# Reading the interface of a minibinder against acetyl-CoA acetyltransferase

An isoleucine on an exposed strand offers a binder both a nonpolar side chain and a backbone free to form hydrogen bonds. It belongs to the target, acetyl-CoA acetyltransferase from Corynebacterium, paired here with an 82-residue minibinder. All structures and outcomes are computed, with each verdict resting on the score of a predicted interface rather than on an experiment.

Target sequence: MFAAQTTHTTPTLTGDPFEARFGHRLPRGLRAQAFGLQWRTFMETFAPGGDLRLSNIHEEKGEGGKRRYFAQLTDTRGGRRIISGREQSAFGPARACTEMLWELGRPVEIISFHQCEIFEATVTFIYAGHLGKEVWAVGFGPDNNNSVAAALSNAAHRLHG

Starting binder: SKEEKQQKLHDALKEAGFPKSVKIKGGHLIVEMRLDGIEYELNFPASEVDMAIQELIELLEEHPDAVDFSVRILKELKAMPN

This is the structural model for those sequences.
């Protein structure tokens, strides 16, 4: 016989979708917005695809304590696929990425930054803003720098796309 | 040097003939090409010549019948010391 209260043993749609999948809680603000979402919906909302994407980021030693960050940019805004290498000197990968995005007309201001590791991948959660609009975005990558590039690309899309 | 490697890549692509345009402008290698109806532009500084070569290899392997060009040359160029 079926009972109406079947939600307590292994619910597939309860609570924090990231915690349900990976055992790690989302940051408080993102958890509030994502609570009760299915995984697919969570990803479509906070890690959407876009027409400007930073990837394949790496770094080299730079001058004066700054590092030289290199990233691949894929730009599909004009009906062509423009694939370029970009370089930015900065003190960290998040600054390098936001400066690259600013130059392309996609300003992103980071309000909060969170990062965790799952199954040898890195996940970055960014609360980001521009001109009063504020969004959460999520990025997955094989390392810290690439997860940041993915998260900021997704934040830029949510803010400007 | 990476600049010498960039020049060798430029010359190889010019000789191959399949790109619509190959030029070095402002230290950047810029390659325009059409593969299976898709328009591509590659734009890389000399400091990223290895990334440019790898991207070319990947694009040509995704479009194996688009051009008559062996990616072996690109793999040999990528293996050259900087």
């Amino acid at each position: 016989m079926f009972a109406a209260q079947t939600t307590h043993t292994t619910p597939t749609l309860t609570g924090d979708p990231f915690e349900a999948r990976f055992g790690h809680r989302l940051p408080r603000g993102l958890r509030a917005q994502a609570f009760g979402l299915q995984w697919r919906t969570f990803m479509e909302t906070f890690a959407p695809g876009g027409d400007l994407r930073l990837s394949n980021i790496h770094e080299e030693k730079g001058e004066g304590g700054k590092r030289r960050y290199f990233a691949q940019l894929t730009d599909t805004r004009g009906g062509r696929r423009i694939i370029s290498g970009r370089e930015q000197s900065a003190f960290g990968p998040a600054r390098a990425c936001t400066e690259m995005l600013w130059e392309l007309g996609r300003p992103v201001e980071i309000i909060s930054f969170h990062q965790c590791e799952i199954f040898e991948a890195t996940v970055t959660f960014i609360y980001a803003g521009h001109l009063g609009k504020e969004v959460w975005a999520v990025g997955f990558g094989p390392d810290n720098n690439n997860s940041v590039a993915a998260a900021l690309s997704n934040a830029a899309h949510r803010l400007h796309g | 040097s990476k600049e010498e490697k960039q020049q060798k890549l430029h010359d190889a692509l010019k000789e191959a003939g399949f790109p619509k345009s190959v030029k070095i402008k402002g230290g950047h290698l810029i390659v325009e090409m059409r593969l299976d109806g898709i328009e591509y532009e590659l734009n890389f500084p000399a400091s990223e010549v290895d990334m440019a070569i790898q991207e070319l290899i990947e694009l040509l392997e995704e479009h194996p019948d688009a051009v008559d060009f062996s990616v072996r040359i690109l793999k040999e160029l990528k293996a050259m010391p900087n």

The binder's third strand pairs with that target strand: binder Glu39, Glu41 and Asn43 make backbone hydrogen bonds to target Arg81, Ile83 and Gly85. The binder's following loop and second helix reach target His58, Phe70, Gln72 and Ile83. Each variant is made from, and compared with, the incumbent, the best design so far.

## 1. E55V

What follows from E55V, in the binder's second helix?

Result: Predicted affinity is far higher, and the variant becomes the incumbent. Valine rests against target Ile83 as glutamate did, and binder Leu59 now joins it, while binder Pro45 leaves target Gly85. A nonpolar neighbor probably suits the isoleucine better than a charged one.

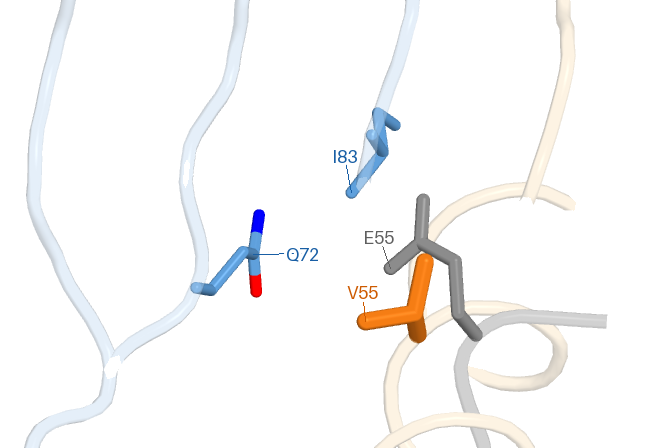
E55V beside target Gln72 and Ile83, with the old side chain gray, the new one orange and target residues blue. Only one of the repeated predictions is pictured each time, with dashes for its possible hydrogen bonds; the text follows the consensus of the predictions, so the two can differ.

## 2. Y40D and E41W

How do Y40D and E41W fare together on the third strand?

Result: The variant is far inferior by the score. In the incumbent, Tyr40 lies against target Arg81 and Ile83, while Glu41 forms a salt bridge with target Arg80 and touches Ile82. The variant cannot be placed reliably, and either edit could be responsible.

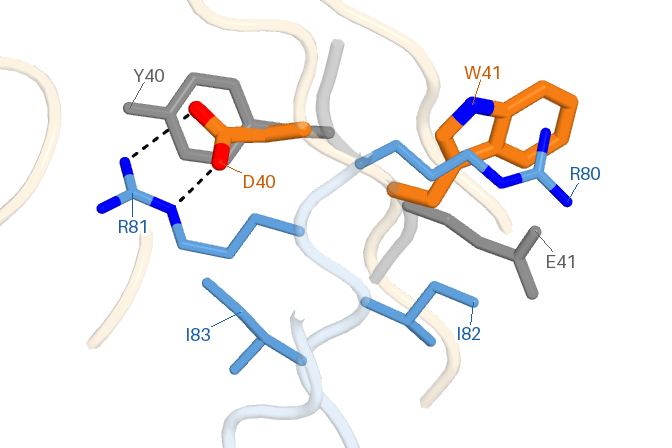
Y40D and E41W with target Arg80, Arg81, Ile82 and Ile83.

## 3. Y40F

What happens when Y40F removes the tyrosine's hydroxyl?

Result: The edit is expected to reduce affinity. Phenylalanine keeps the contact with target Arg81 but loses Ile83, so the hydroxyl may help position the ring.

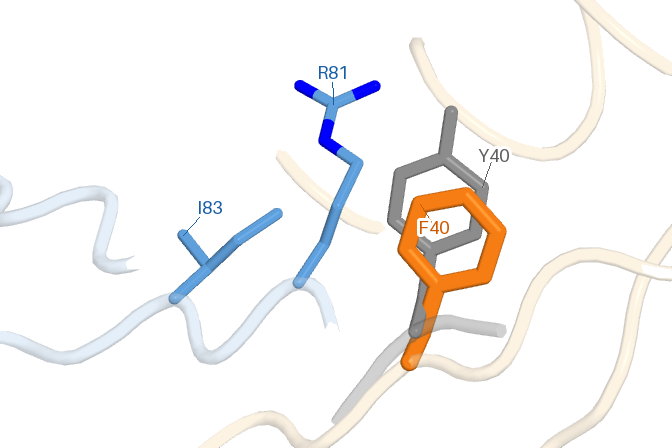
Y40F with target Arg81 and Ile83.

## 4. F44S

What does F44S do, farther along the third strand?

Result: Predicted affinity is far lower. Binder Phe44 covers target Ile83, Ser84 and Gly85, whereas serine yields no trustworthy pose. A small polar group probably cannot replace the ring's broad surface.

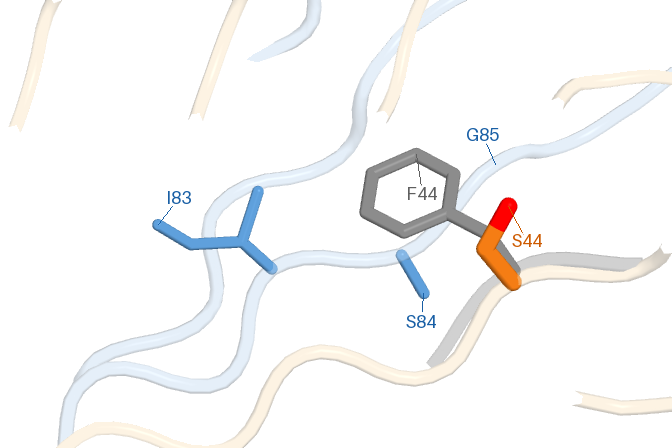
F44S laid onto the earlier design's pose, with target Ile83, Ser84 and Gly85.

## 5. I38H

How does I38H, early in the same strand, compare?

Result: It is inferior by the score. Binder Ile38 leans on target Arg81, which histidine only grazes. An aliphatic group may fit the arginine's hydrocarbon stem better.

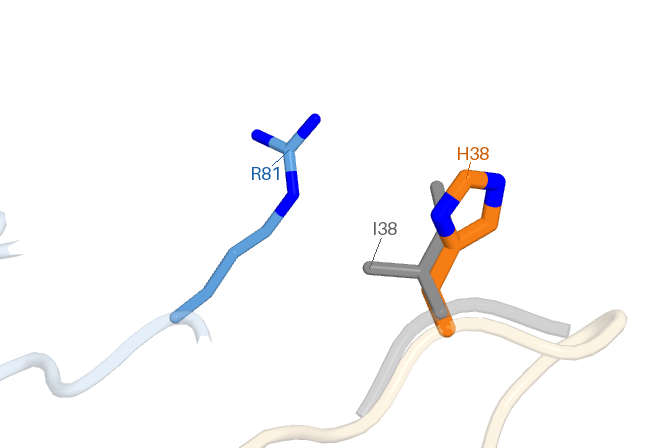
I38H beside target Arg81.

## 6. E39D

What comes of shortening an acidic strand residue with E39D?

Result: Predicted affinity is lower. Like glutamate, aspartate touches target Arg80 and makes a backbone hydrogen bond with Arg81, so the contacts leave the loss unexplained.

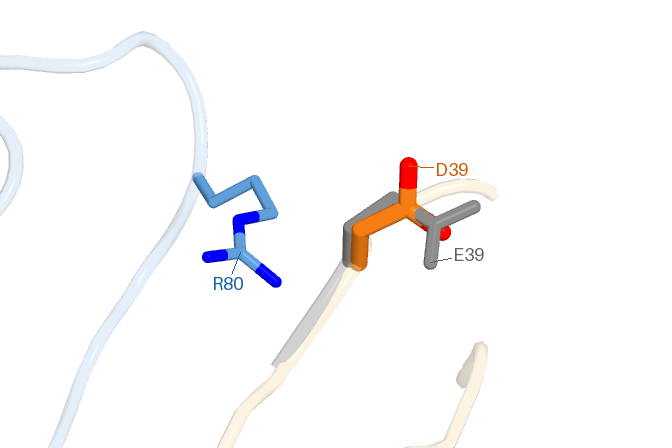
E39D beside target Arg80.

## 7. M51I and L59A

What is the effect of M51I with L59A, both in the second helix?

Result: The pair is expected to reduce affinity greatly. The incumbent's Met51 meets target Phe70, Ala71 and Gln72, and its Leu59 meets Ile83; the variant's placement is uncertain. Branching at 51 or lost reach at 59 could contribute, but the two are not separated.

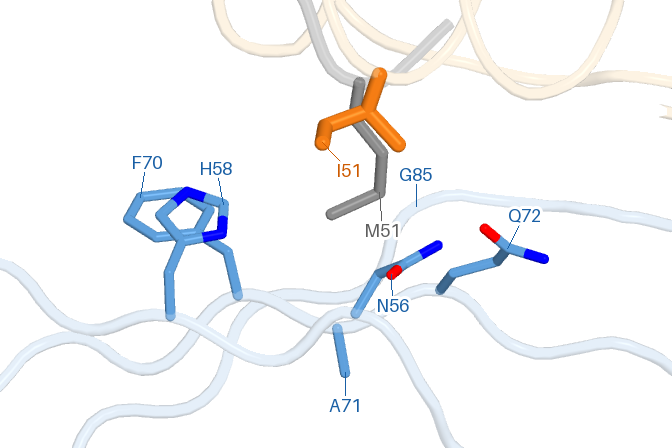
M51I with target Asn56, His58, Phe70, Ala71, Gln72 and Gly85.

## 8. E48F and M51P

How does E48F in the loop fare alongside M51P in the helix?

Result: The variant is inferior by the score. Binder Glu48 touches only target Phe70, and phenylalanine adds Ala71, Gly85 and Arg86. Proline, however, gives up Met51's contacts and may disturb the helix, possibly masking a gain at 48.

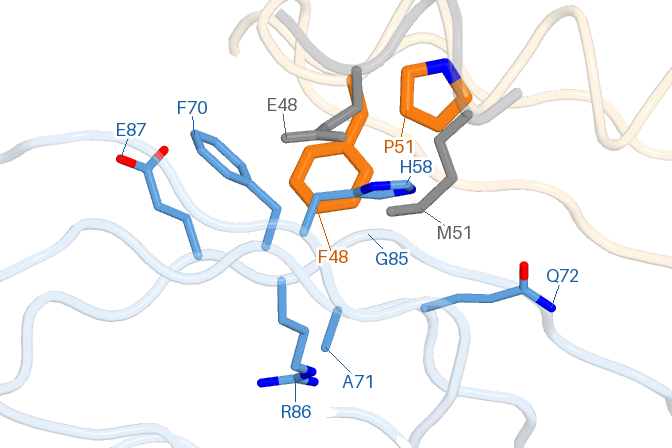
E48F and M51P with target His58, Phe70 to Gln72, and Gly85 to Glu87.

## 9. R34E and L42V

What do R34E in the second strand and L42V in the third do together?

Result: They are expected to enhance affinity, and both enter the incumbent. Neither residue at binder position 34 holds a target contact. Binder Val42 only brushes target Ile83, where leucine sat firmly, and binder Tyr40 loses Ile83. These contacts do not explain the gain, and neither edit can claim it alone.

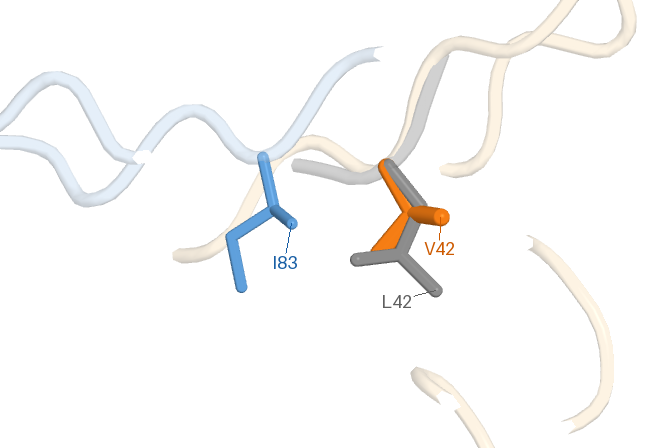
L42V beside target Ile83.

## 10. E48M

How does the loop edit E48M perform?

Result: The variant is superior by the score and becomes the incumbent. Methionine keeps glutamate's contact with target Phe70 and extends to Gly85 and Arg86. Binder Tyr40 regains target Ile83, and binder Pro45 regains Gly85. A flexible nonpolar chain seems to fit between the two target strands.

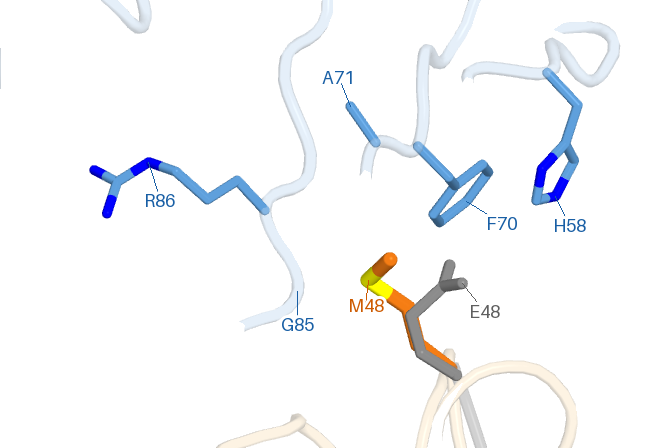
E48M with target His58, Phe70, Ala71, Gly85 and Arg86.

## 11. F44Q and M48E

What if the strand edit F44Q accompanies the loop reversal M48E?

Result: Predicted affinity is far lower. Binder Phe44 and Met48 together span target Phe70 and Ile83 through Arg86, and their polar replacements give no dependable pose. Variants 4 and 10 suggest that both edits cost something.

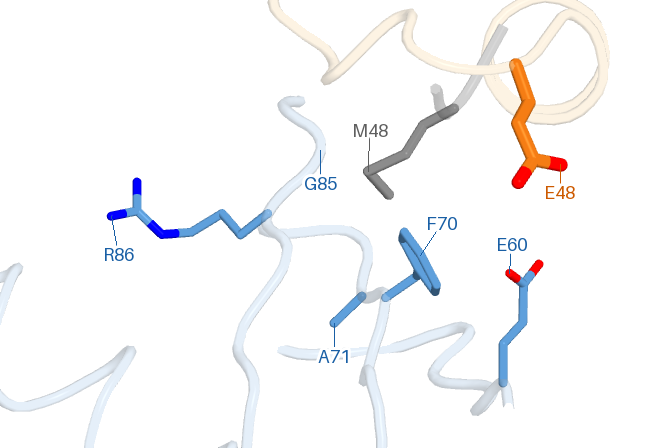
M48E laid onto the earlier design's pose, with target Glu60, Phe70, Ala71, Gly85 and Arg86.

## 12. Y40E

What does Y40E do by adding a negative charge to the third strand?

Result: It is expected to reduce affinity. Glutamate forms a salt bridge with target Arg81 but lacks tyrosine's contact with Ile83, and binder Ile38 comes away from Arg81. The charge pair apparently does not repay the lost packing.

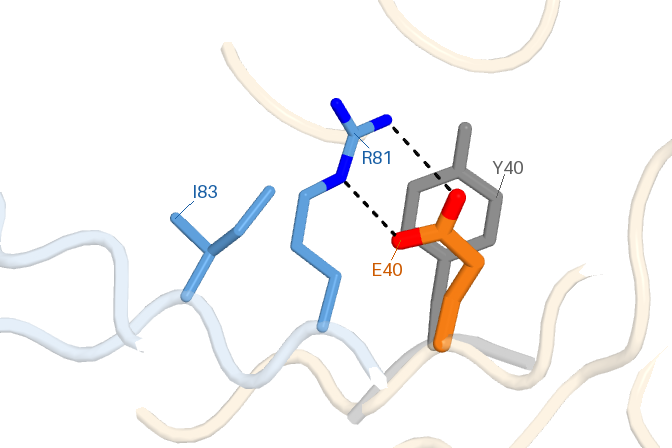
Y40E with target Arg81 and Ile83.

## 13. E32A and L59V

How do E32A in the second strand and L59V in the second helix compare?

Result: The score is about level, and the incumbent stays. Alanine drops Glu32's faint contact with target Arg80, and valine only skims target Ile83, where leucine packed. Both losses appear tolerable in this pairing.

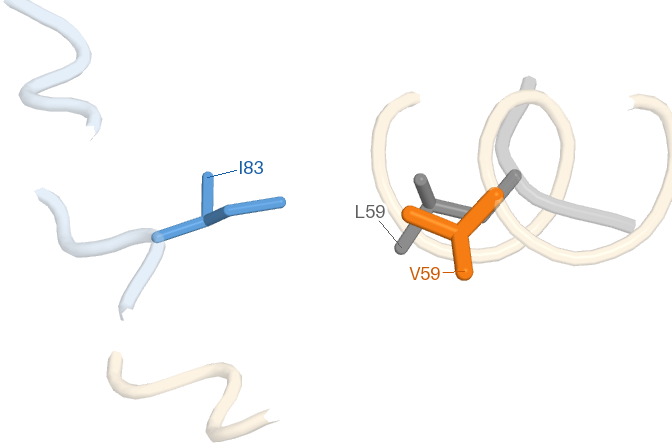
L59V beside target Ile83.

## 14. M48N

What follows from M48N in the loop?

Result: Predicted affinity is lower. Asparagine scarcely reaches methionine's partners, target Phe70, Gly85 and Arg86. Binder Pro45 loses Gly85, although binder Met51 picks up Phe70. Asparagine is probably too short and polar for this space.

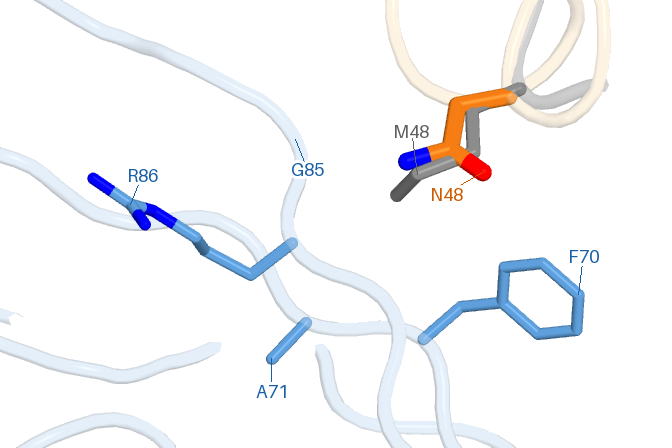
M48N with target Phe70, Ala71, Gly85 and Arg86.

## 15. V42F and M48W

What happens when V42F and M48W put aromatic rings in the strand and loop?

Result: By the score, the variant is far inferior. Binder Phe42 engages target Ile83 more than valine did, but tryptophan keeps only Phe70 of methionine's partners. Binder Pro45 loses target Gly85, and binder Met51 loses Ala71 and Gln72. Bulk at either position may push the surfaces apart.

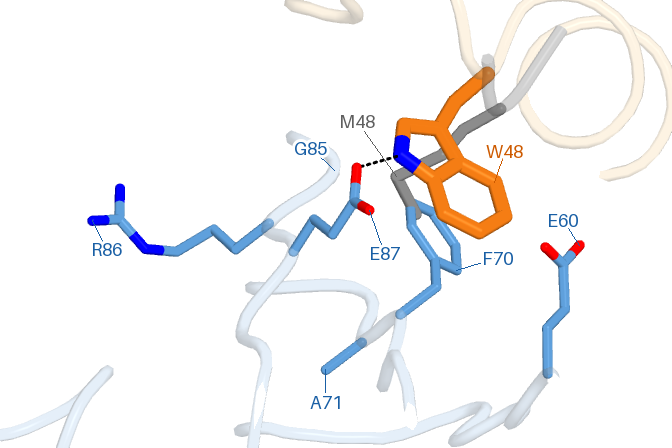
M48W with target Glu60, Phe70, Ala71, Gly85, Arg86 and Glu87.

## 16. A12L and M51D

How do A12L in the first helix and M51D in the second fare?

Result: Predicted affinity is essentially unchanged, and neither edit is kept. Binder position 12 has no stable target contact either way. Aspartate trades Met51's packing against target Ala71 and Gln72 for a hydrogen bond to His58, perhaps an even exchange.

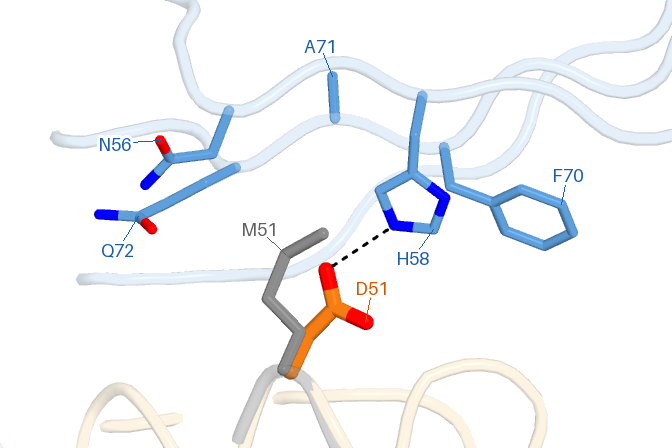
M51D with target Asn56, His58, Phe70, Ala71 and Gln72.

## What the target wants

The best design is variant 10, which carries R34E, L42V, E48M and E55V. It is far superior to the start by the score, and its interface is predicted with confidence.

Final binder: SKEEKQQKLHDALKEAGFPKSVKIKGGHLIVEMELDGIEYEVNFPASMVDMAIQVLIELLEEHPDAVDFSVRILKELKAMPN

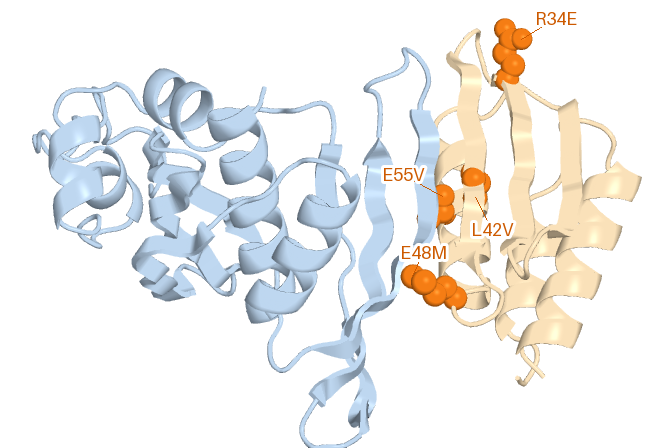
The final complex, with the target pale blue, the binder pale orange and side chains that differ from the start as orange spheres.

The predictions favor a binder strand paired through positions 39, 41 and 43 with target Arg81, Ile83 and Gly85. Along that binder strand they favor isoleucine at 38, glutamate over aspartate at 39, tyrosine at 40 and phenylalanine at 44, with Glu41 retained opposite target Arg80. Beside it, they favor valine at 55 against target Ile83 and a flexible, nonpolar methionine at 48 against target Phe70, Gly85 and Arg86. Binder Glu34 and Val42 are supported only as a pair, and positions 51 and 59 tolerate some combinations of edits but not others.

The predictions argue against polar replacements at binder positions 44 and 48 and against glutamate at 40 or 55. They also disfavor large rings at 42 and 48 together, and isoleucine at 51 combined with alanine at 59.